Nanobody edits against a Bacillus PemK domain protein

The target is a PemK domain protein from Bacillus: MSNHSKGDIWMYHDPDSGKRRPGIIVGYSGPNEFDVTIAKLSSQPPRTKFDLVLENWKEIELIKPSIVRTNKLYTINANRLIFKVGKIEGEQLKWITDSVVNYIIGESH

The starting nanobody, numbered sequentially along its chain as the target is: QVQLQESGGGLVQAGGSLRLSCAASGRIDSDYNAGWFRKAPGKEREFVAAITAGGNDTYYADSVKGRFAFSRDNAKNTVYLQMNSLKPEDTAVYYCVATDAGSASPFSADSYSYWGQGTQVTVSS

This is the structural model for those sequences.
Amino acid sequence: MSNHSKGDIWMYHDPDSGKRRPGIIVGYSGPNEFDVTIAKLSSQPPRTKFDLVLENWKEIELIKPSIVRTNKLYTINANRLIFKVGKIEGEQLKWITDSVVNYIIGESH
Amino acid sequence: QVQLQESGGGLVQAGGSLRLSCAASGRIDSDYNAGWFRKAPGKEREFVAAITAGGNDTYYADSVKGRFAFSRDNAKNTVYLQMNSLKPEDTAVYYCVATDAGSASPFSADSYSYWGQGTQVTVSS
Repeated sequence: MSNHSKGDIWMYHDPDSGKRRPGIIVGYSGPNEFDVTIAKLSSQPPRTKFDLVLENWKEIELIKPSIVRTNKLYTINANRLIFKVGKIEGEQLKWITDSVVNYIIGESH
Repeated sequence: QVQLQESGGGLVQAGGSLRLSCAASGRIDSDYNAGWFRKAPGKEREFVAAITAGGNDTYYADSVKGRFAFSRDNAKNTVYLQMNSLKPEDTAVYYCVATDAGSASPFSADSYSYWGQGTQVTVSS
């Protein structure tokens, strides 16, 4: 619970696959829940307009070129967060969260 | 293909305002990211502002937030940069930019396929 915030990039235990995966925290549940909503990171090329390229990956302390799949959202218990990899903030975080919202409301991106 | 032409640059006193326009000869609508970069002598090109595909989301460099406003007029194939409260450090050549690569970061010059010729903005103290 403590030590994580919106914009953080974490390695987490994926409850469906059992694998460790990177994701960015894009939302919290309300105060009566311990869940976070994350968007998946991937080292693969973008496939859709909702795959956002992180060209500054070294500056945000990722170990390889990555994209954020803003249409691949997972709600997980925060106790599945393993360790923090990096953090995205400012206008870049706004860009990512705007893409999540645009995907949800069905607008083109 | 898209050709971009800036206008509205010039000389202005500190504290003043200018409105930059960028007209496109091809289609530049809500399917395109559009933006403004600037280059001052001895400095690298700097991100100023962008509007992403979808037409509603805008982003600004910290140095211009609250002073500059980006807008897009899809019917006219034109984007605008309203620049208020201008400072001498805003002096630069301003470039209009665009791309149809919606996955690309709006903050990086390398993301943009189309560049205008640039318009000089000079802010005197």

All structures and binding effects here are computed by a model rather than measured.

The first mutant combines G54K, D57N and F107Y, and its predicted binding falls far below that of the starting design, our initial reference. In the reference, binder G54 grazes target E107, binder D57 lies against target D98 and hydrogen-bonds to N102, and binder F107 packs against target E91, Q92 and W95. The mutant has no reliable pose, so we cannot say which edit does the damage.

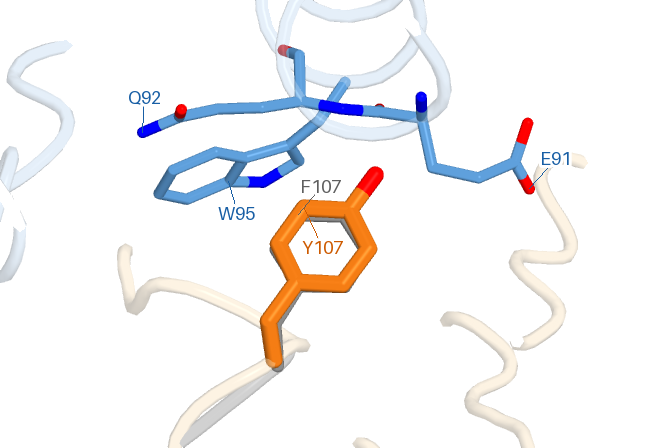
F107Y laid onto the earlier design's pose near target E91, Q92 and W95, with the old side chain gray, the new one orange and target residues blue. Only one of the repeated predictions is pictured each time, with dashes for its possible hydrogen bonds; the text follows the consensus of the predictions, so the two can differ.

Next the binder is changed by Y59F alone, and what follows is a large impairment of predicted binding. The CDR2 ring still lies against target E91, K94 and W95, but the hydrogen bond to target D98 disappears with the hydroxyl. Since the packing survives, I infer that this bond matters a great deal.

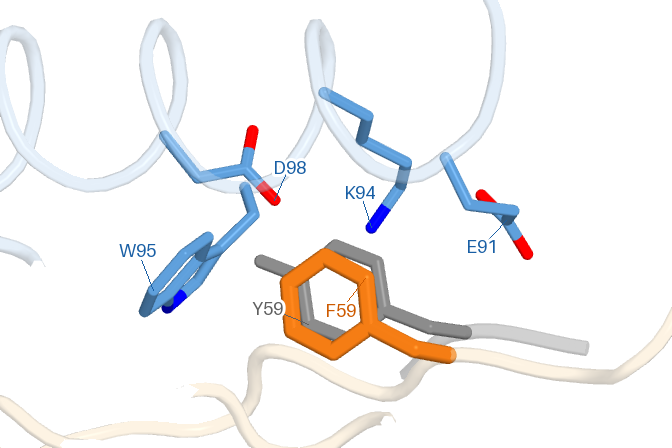
Y59F beside target E91, K94, W95 and D98.

For G54P, predicted affinity is similar to the reference's. Where the glycine only brushed target E107, the proline rests against target K49. CDR2 seems to tolerate a rigid residue here, but the new contact brings no clear gain, and the glycine stays.

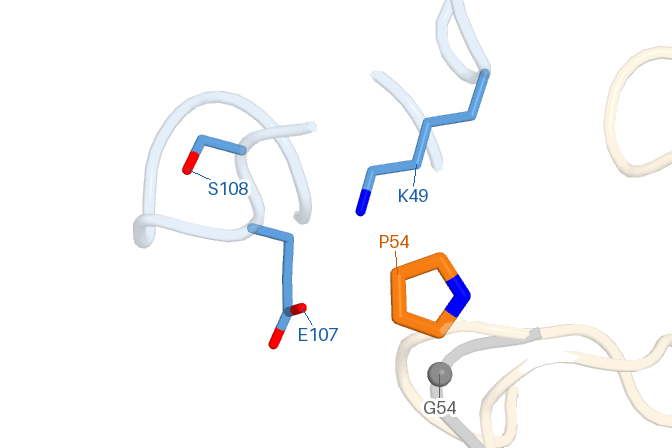
G54P with target K49, E107 and S108.

After G54A, modelled binding moves neither up nor down. The alanine makes only glancing contact with target N102, and framework residue K65 of the binder stops packing against target E91. Position 54 apparently does not need glycine's flexibility, though a methyl group offers no reason to replace it.

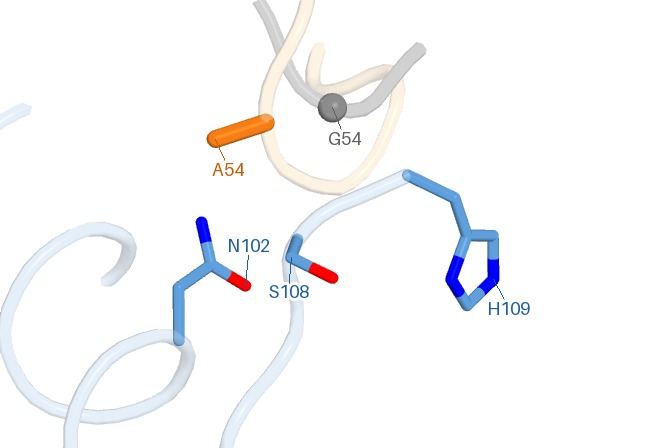
G54A with target N102, S108 and H109.

The edit S105L, in CDR3, brings a severe impairment of predicted binding. The serine hydrogen-bonds to target E55 and fits against both E55 and W95, whereas the leucine mutant cannot be placed with confidence. Leucine might seem a good neighbor for tryptophan, but it is bulkier and cannot hydrogen-bond through its side chain, and either could be the trouble.

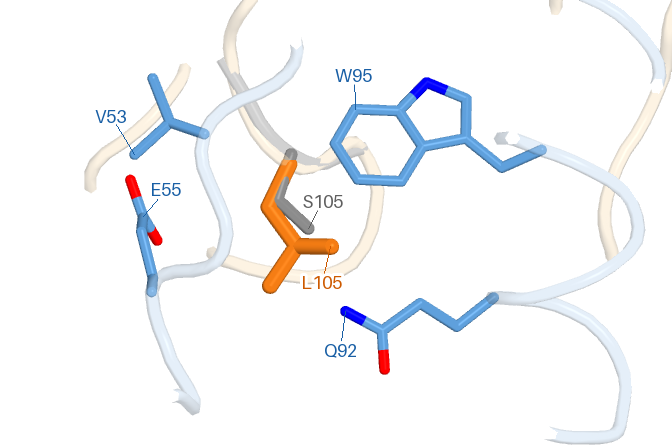
S105L among target V53, E55, Q92 and W95.

With A53V, N56Q and Y59R together, expected affinity is much lower than the reference's. Binder A53 and N56 have no consistent target contact to lose, while Y59 supplies ring packing and the bond to target D98. No dependable pose emerges. Given Y59F, I suspect the arginine, although it is not tested alone.

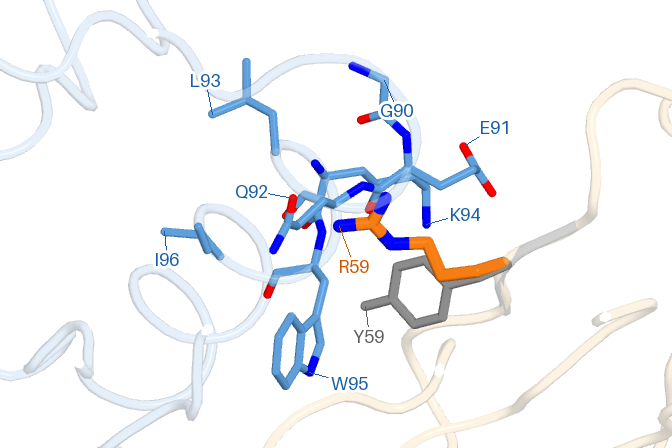
Y59R laid onto the earlier design's pose, beside target residues G90 to I96.

Per the model, binding after S105G moves downward, though less steeply than with leucine. The glycine loses the hydrogen bond to target E55 and hardly reaches E55 or W95, and binder K65 no longer packs against target E91. Read alongside S105L, this suggests that the site prefers a compact polar side chain.

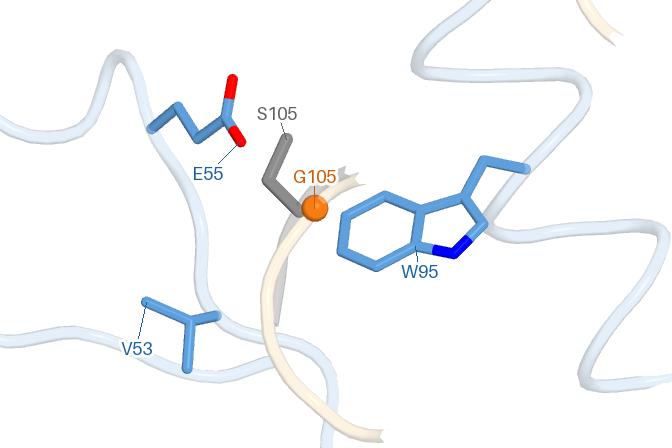
S105G with target V53, E55 and W95.

The binder next takes Y59G, G102Q and P106F, and the predicted result is a large impairment, with no trustworthy pose. In the reference, binder G102 skims target K49 and L52, and binder P106 sits against target W95, as Y59 does. The mutant strips away the tyrosine side chain while putting larger residues into CDR3, and these effects cannot be separated.

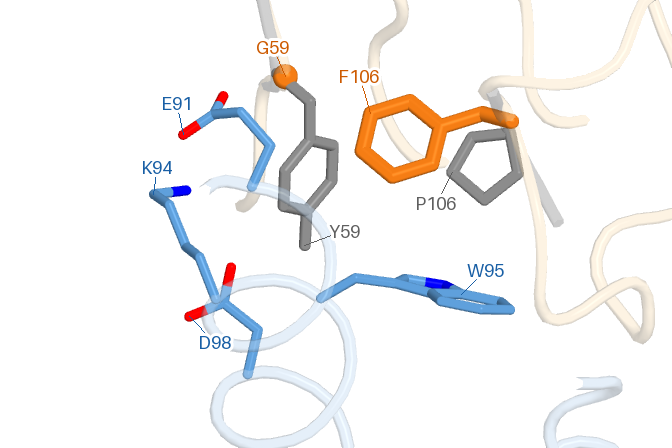
Y59G and P106F laid onto the earlier design's pose near target E91, K94, W95 and D98.

For the mutant carrying N56F, D57S and S108D, computed affinity is far lower. Binder F56 finds no lasting contact. Binder S57 relieves the like-charge pairing with target D98 and hydrogen-bonds to it, but gives up the bond to target N102. Binder D108 still packs against target E55, now setting acid against acid. Elsewhere, binder Y60 loses its backbone hydrogen bond with target E91, and binder S103 its packing against target P46. The new repulsion is a plausible culprit, though the losses are spread across the interface.

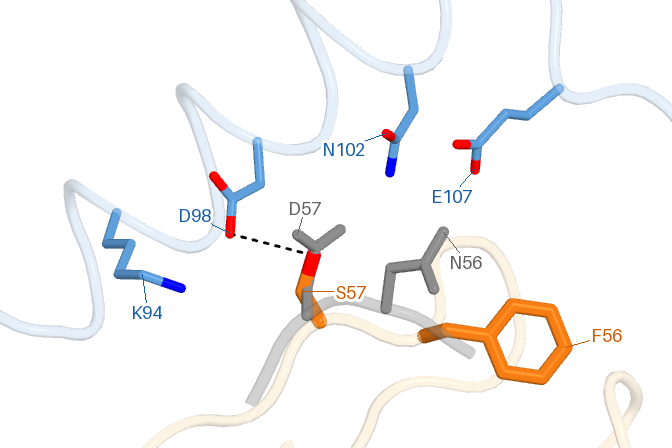
D57S and N56F with target K94, D98, N102 and E107.

After D110K, predicted binding moves upward. The CDR3 aspartate had no steady partner, whereas the lysine forms a salt bridge with target E55. A longer, positive side chain suits this acidic spot, and the bridge probably explains the gain, which comes even though binder K65 loses its packing against target E91. This mutant becomes the reference.

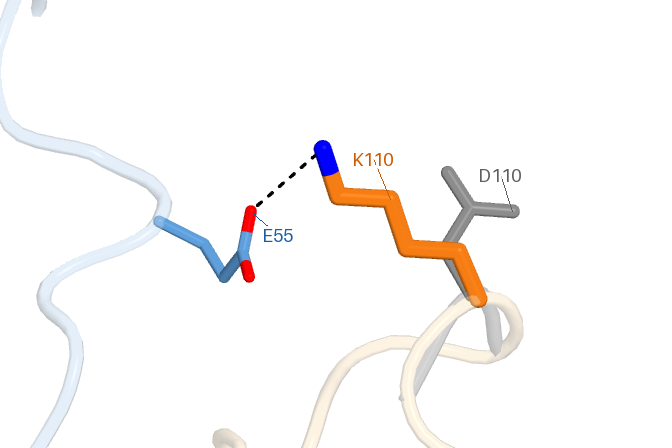
D110K with target E55.

The new reference is changed by F107R, and what follows is a heavy loss of predicted binding. The phenylalanine lay against target E91, Q92 and W95; with arginine, the model finds no convincing pose. A positive charge near E91 looks attractive on paper, but this patch seems to want a nonpolar ring against the tryptophan and its neighbors.

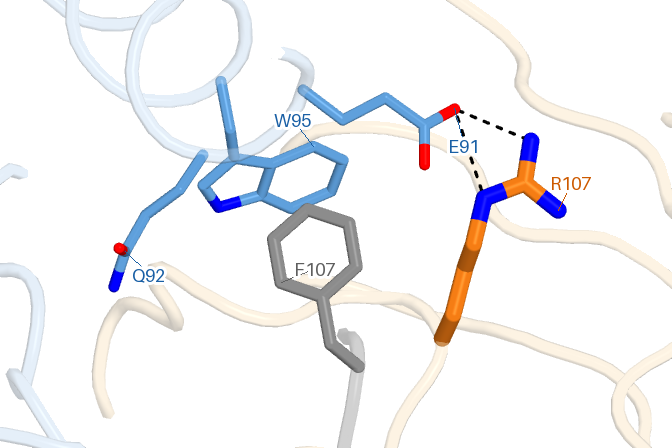
F107R beside target E91, Q92 and W95.

With A53T, Y59K and S103R, expected affinity is far below the reference's, and the pose is uncertain. Binder A53 only grazed target H109, but the other edits replace well-connected residues. One is Y59. The other, S103, nestles against target P46, hydrogen-bonds to the backbone of T48 and D51, and pairs backbone to backbone with V53. Arginine would probably struggle to fit that niche, though losing the tyrosine could account for the result by itself.

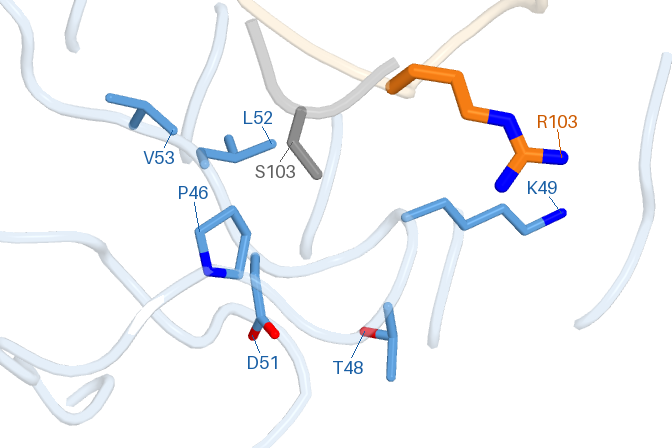
S103R among target P46, T48, K49, D51, L52 and V53.

Per the model, binding after G54I, S105D and S108A rises above the reference. Where binder G54 hardly reached the target, isoleucine packs against target K49, F50, N102 and E107, a broader footprint than proline or alanine managed. Binder D105 keeps the serine's packing against target E55 and W95 and hydrogen-bonds to the backbone of E55, which may be how an acid is accommodated beside another acid. Binder A108 preserves the packing against E55, and binder K65 regains its packing against target E91. No edit can be credited alone, and all three go into the new reference.

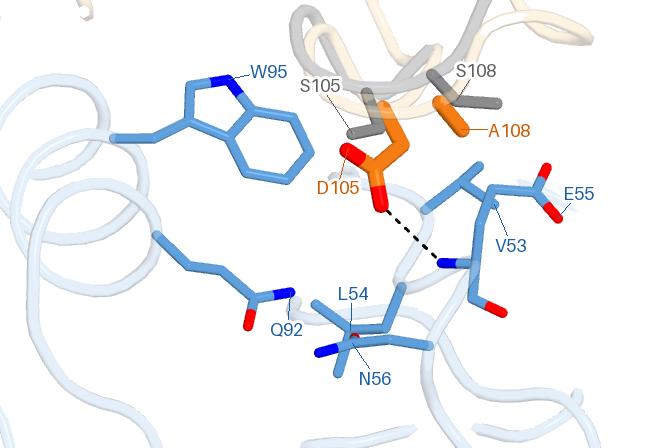
S105D and S108A with target V53, L54, E55, N56, Q92 and W95.

The binder then takes A53S, N56G and G102P, with no net effect on predicted binding. Binder positions 53 and 56 lack steady target contacts both before and after. Proline at binder position 102 turns a light touch on target K49 into real packing, but the set gains nothing overall and is not kept.

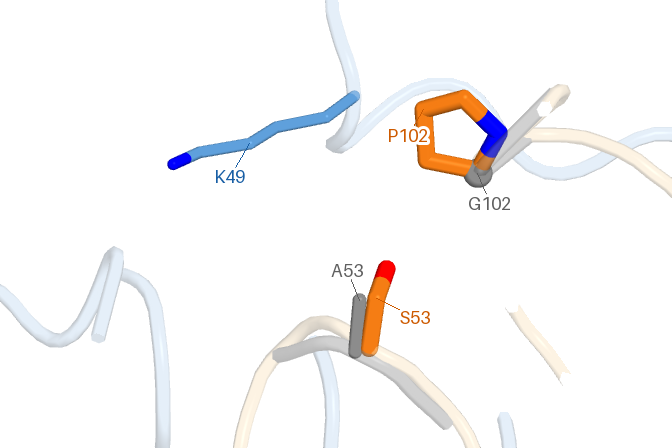
G102P and A53S, shown with target K49.

For I54W, D57R and Y59D, modelled affinity is much lower than the reference's, and no reliable pose is found. Tryptophan is far larger than the isoleucine that fitted against target K49, F50, N102 and E107. Arginine at binder position 57 could in principle complement target D98, but Y59D replaces that residue's hydrogen-bond donor with another acid and removes the ring from target K94 and W95. Any benefit from the arginine is impossible to see.

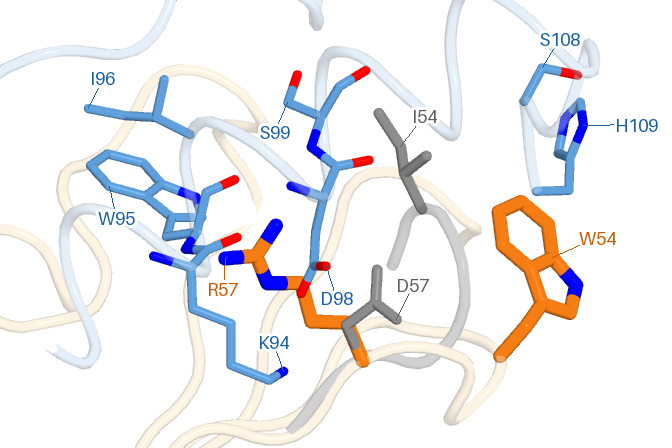
I54W and D57R laid onto the earlier design's pose, near target K94, W95, D98, S108 and H109.

After I54G, T58S and Y59W, predicted binding moves sharply downward, again without a credible pose. Returning to glycine removes the isoleucine's packing. Binder T58 has a backbone hydrogen bond with target K94, which serine should be able to keep. Tryptophan remains aromatic but has a different shape and cannot put a donor where the tyrosine hydroxyl meets target D98, which may contribute to the loss.

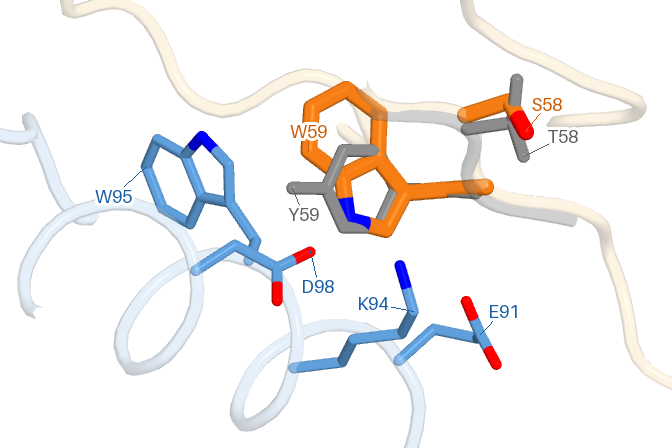
Y59W and T58S with target E91, K94, W95 and D98.

The edits D31E, T58M and Y59E lead to a large predicted impairment, and the binder cannot be placed confidently. Binder D31, in CDR1, had no steady contact, and T58 engaged target K94 through a backbone bond. Suspicion falls mostly on position 59, where glutamate would remove the ring packing and bring negative charge toward target D98.

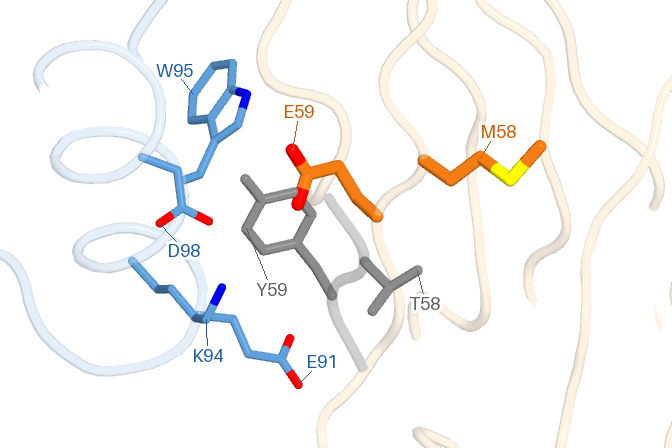
Y59E and T58M with target E91, K94, W95 and D98.

With D29V, D57N and G102P, predicted affinity is higher than the reference's. Binder position 29 makes no regular contact as either residue. Binder N57 keeps the packing against target D98 and the hydrogen bond to target N102 while shedding the like charge. Binder P102 packs against target K49, and binder A53 now settles against target H109. Since G102P also appeared in a neutral set, relief of repulsion at position 57 is my preferred explanation, though it is not isolated. It also suggests that G54K or F107Y was the problem in the first mutant. All three edits are kept.

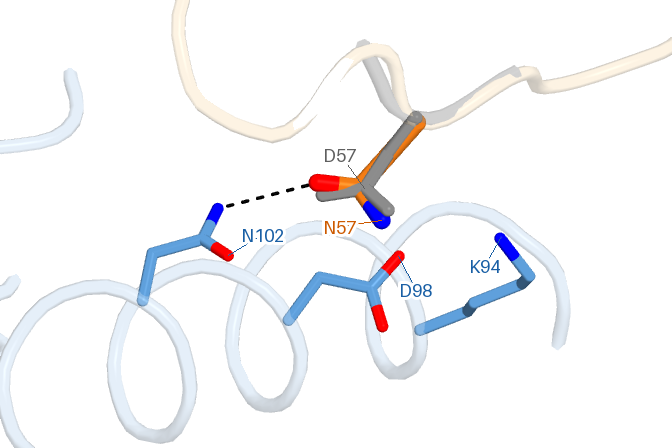
D57N with target K94, D98 and N102.

That mutant is the best design overall, carrying D29V, G54I, D57N, G102P, S105D, S108A and D110K. It is predicted to bind far better than the starting nanobody, with a confidently modelled interface.

Its sequence is: QVQLQESGGGLVQAGGSLRLSCAASGRIVSDYNAGWFRKAPGKEREFVAAITAIGNNTYYADSVKGRFAFSRDNAKNTVYLQMNSLKPEDTAVYYCVATDAPSADPFAAKSYSYWGQGTQVTVSS

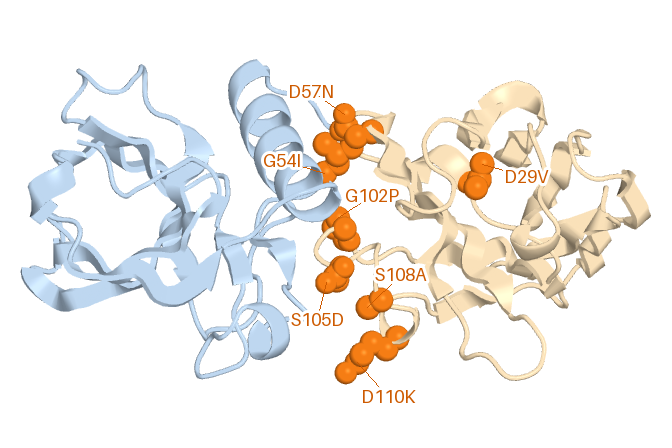
The final complex, with the target pale blue, the binder pale orange and side chains that differ from the start as orange spheres.

The predictions favor a binder that covers the target helix from E91 to N102 and grips the nearby loops. Binder Y59 should supply both a ring against target K94 and W95 and a hydroxyl for D98, with binder F107 and P106 also covering W95. Binder T58 and Y60 add backbone bonds with target K94 and E91, binder K65 forms a salt bridge with E91, and the small S103 holds the target backbone between T48 and V53.

Around target E55, the model favors lysine at binder position 110, a compact polar residue at 105 and a small uncharged one at 108. With less certainty, because they arrive in combinations, it favors isoleucine at 54 and proline at 102 against target K49, and a neutral amide at 57 beside target D98 and N102. The predictions argue against any of the replacements tried for Y59, against arginine at 107, and against leucine or glycine at 105. They also suggest caution with bulk at 103 and with acids near target D98 or E55, unless, like binder D105, the acid can find a backbone partner.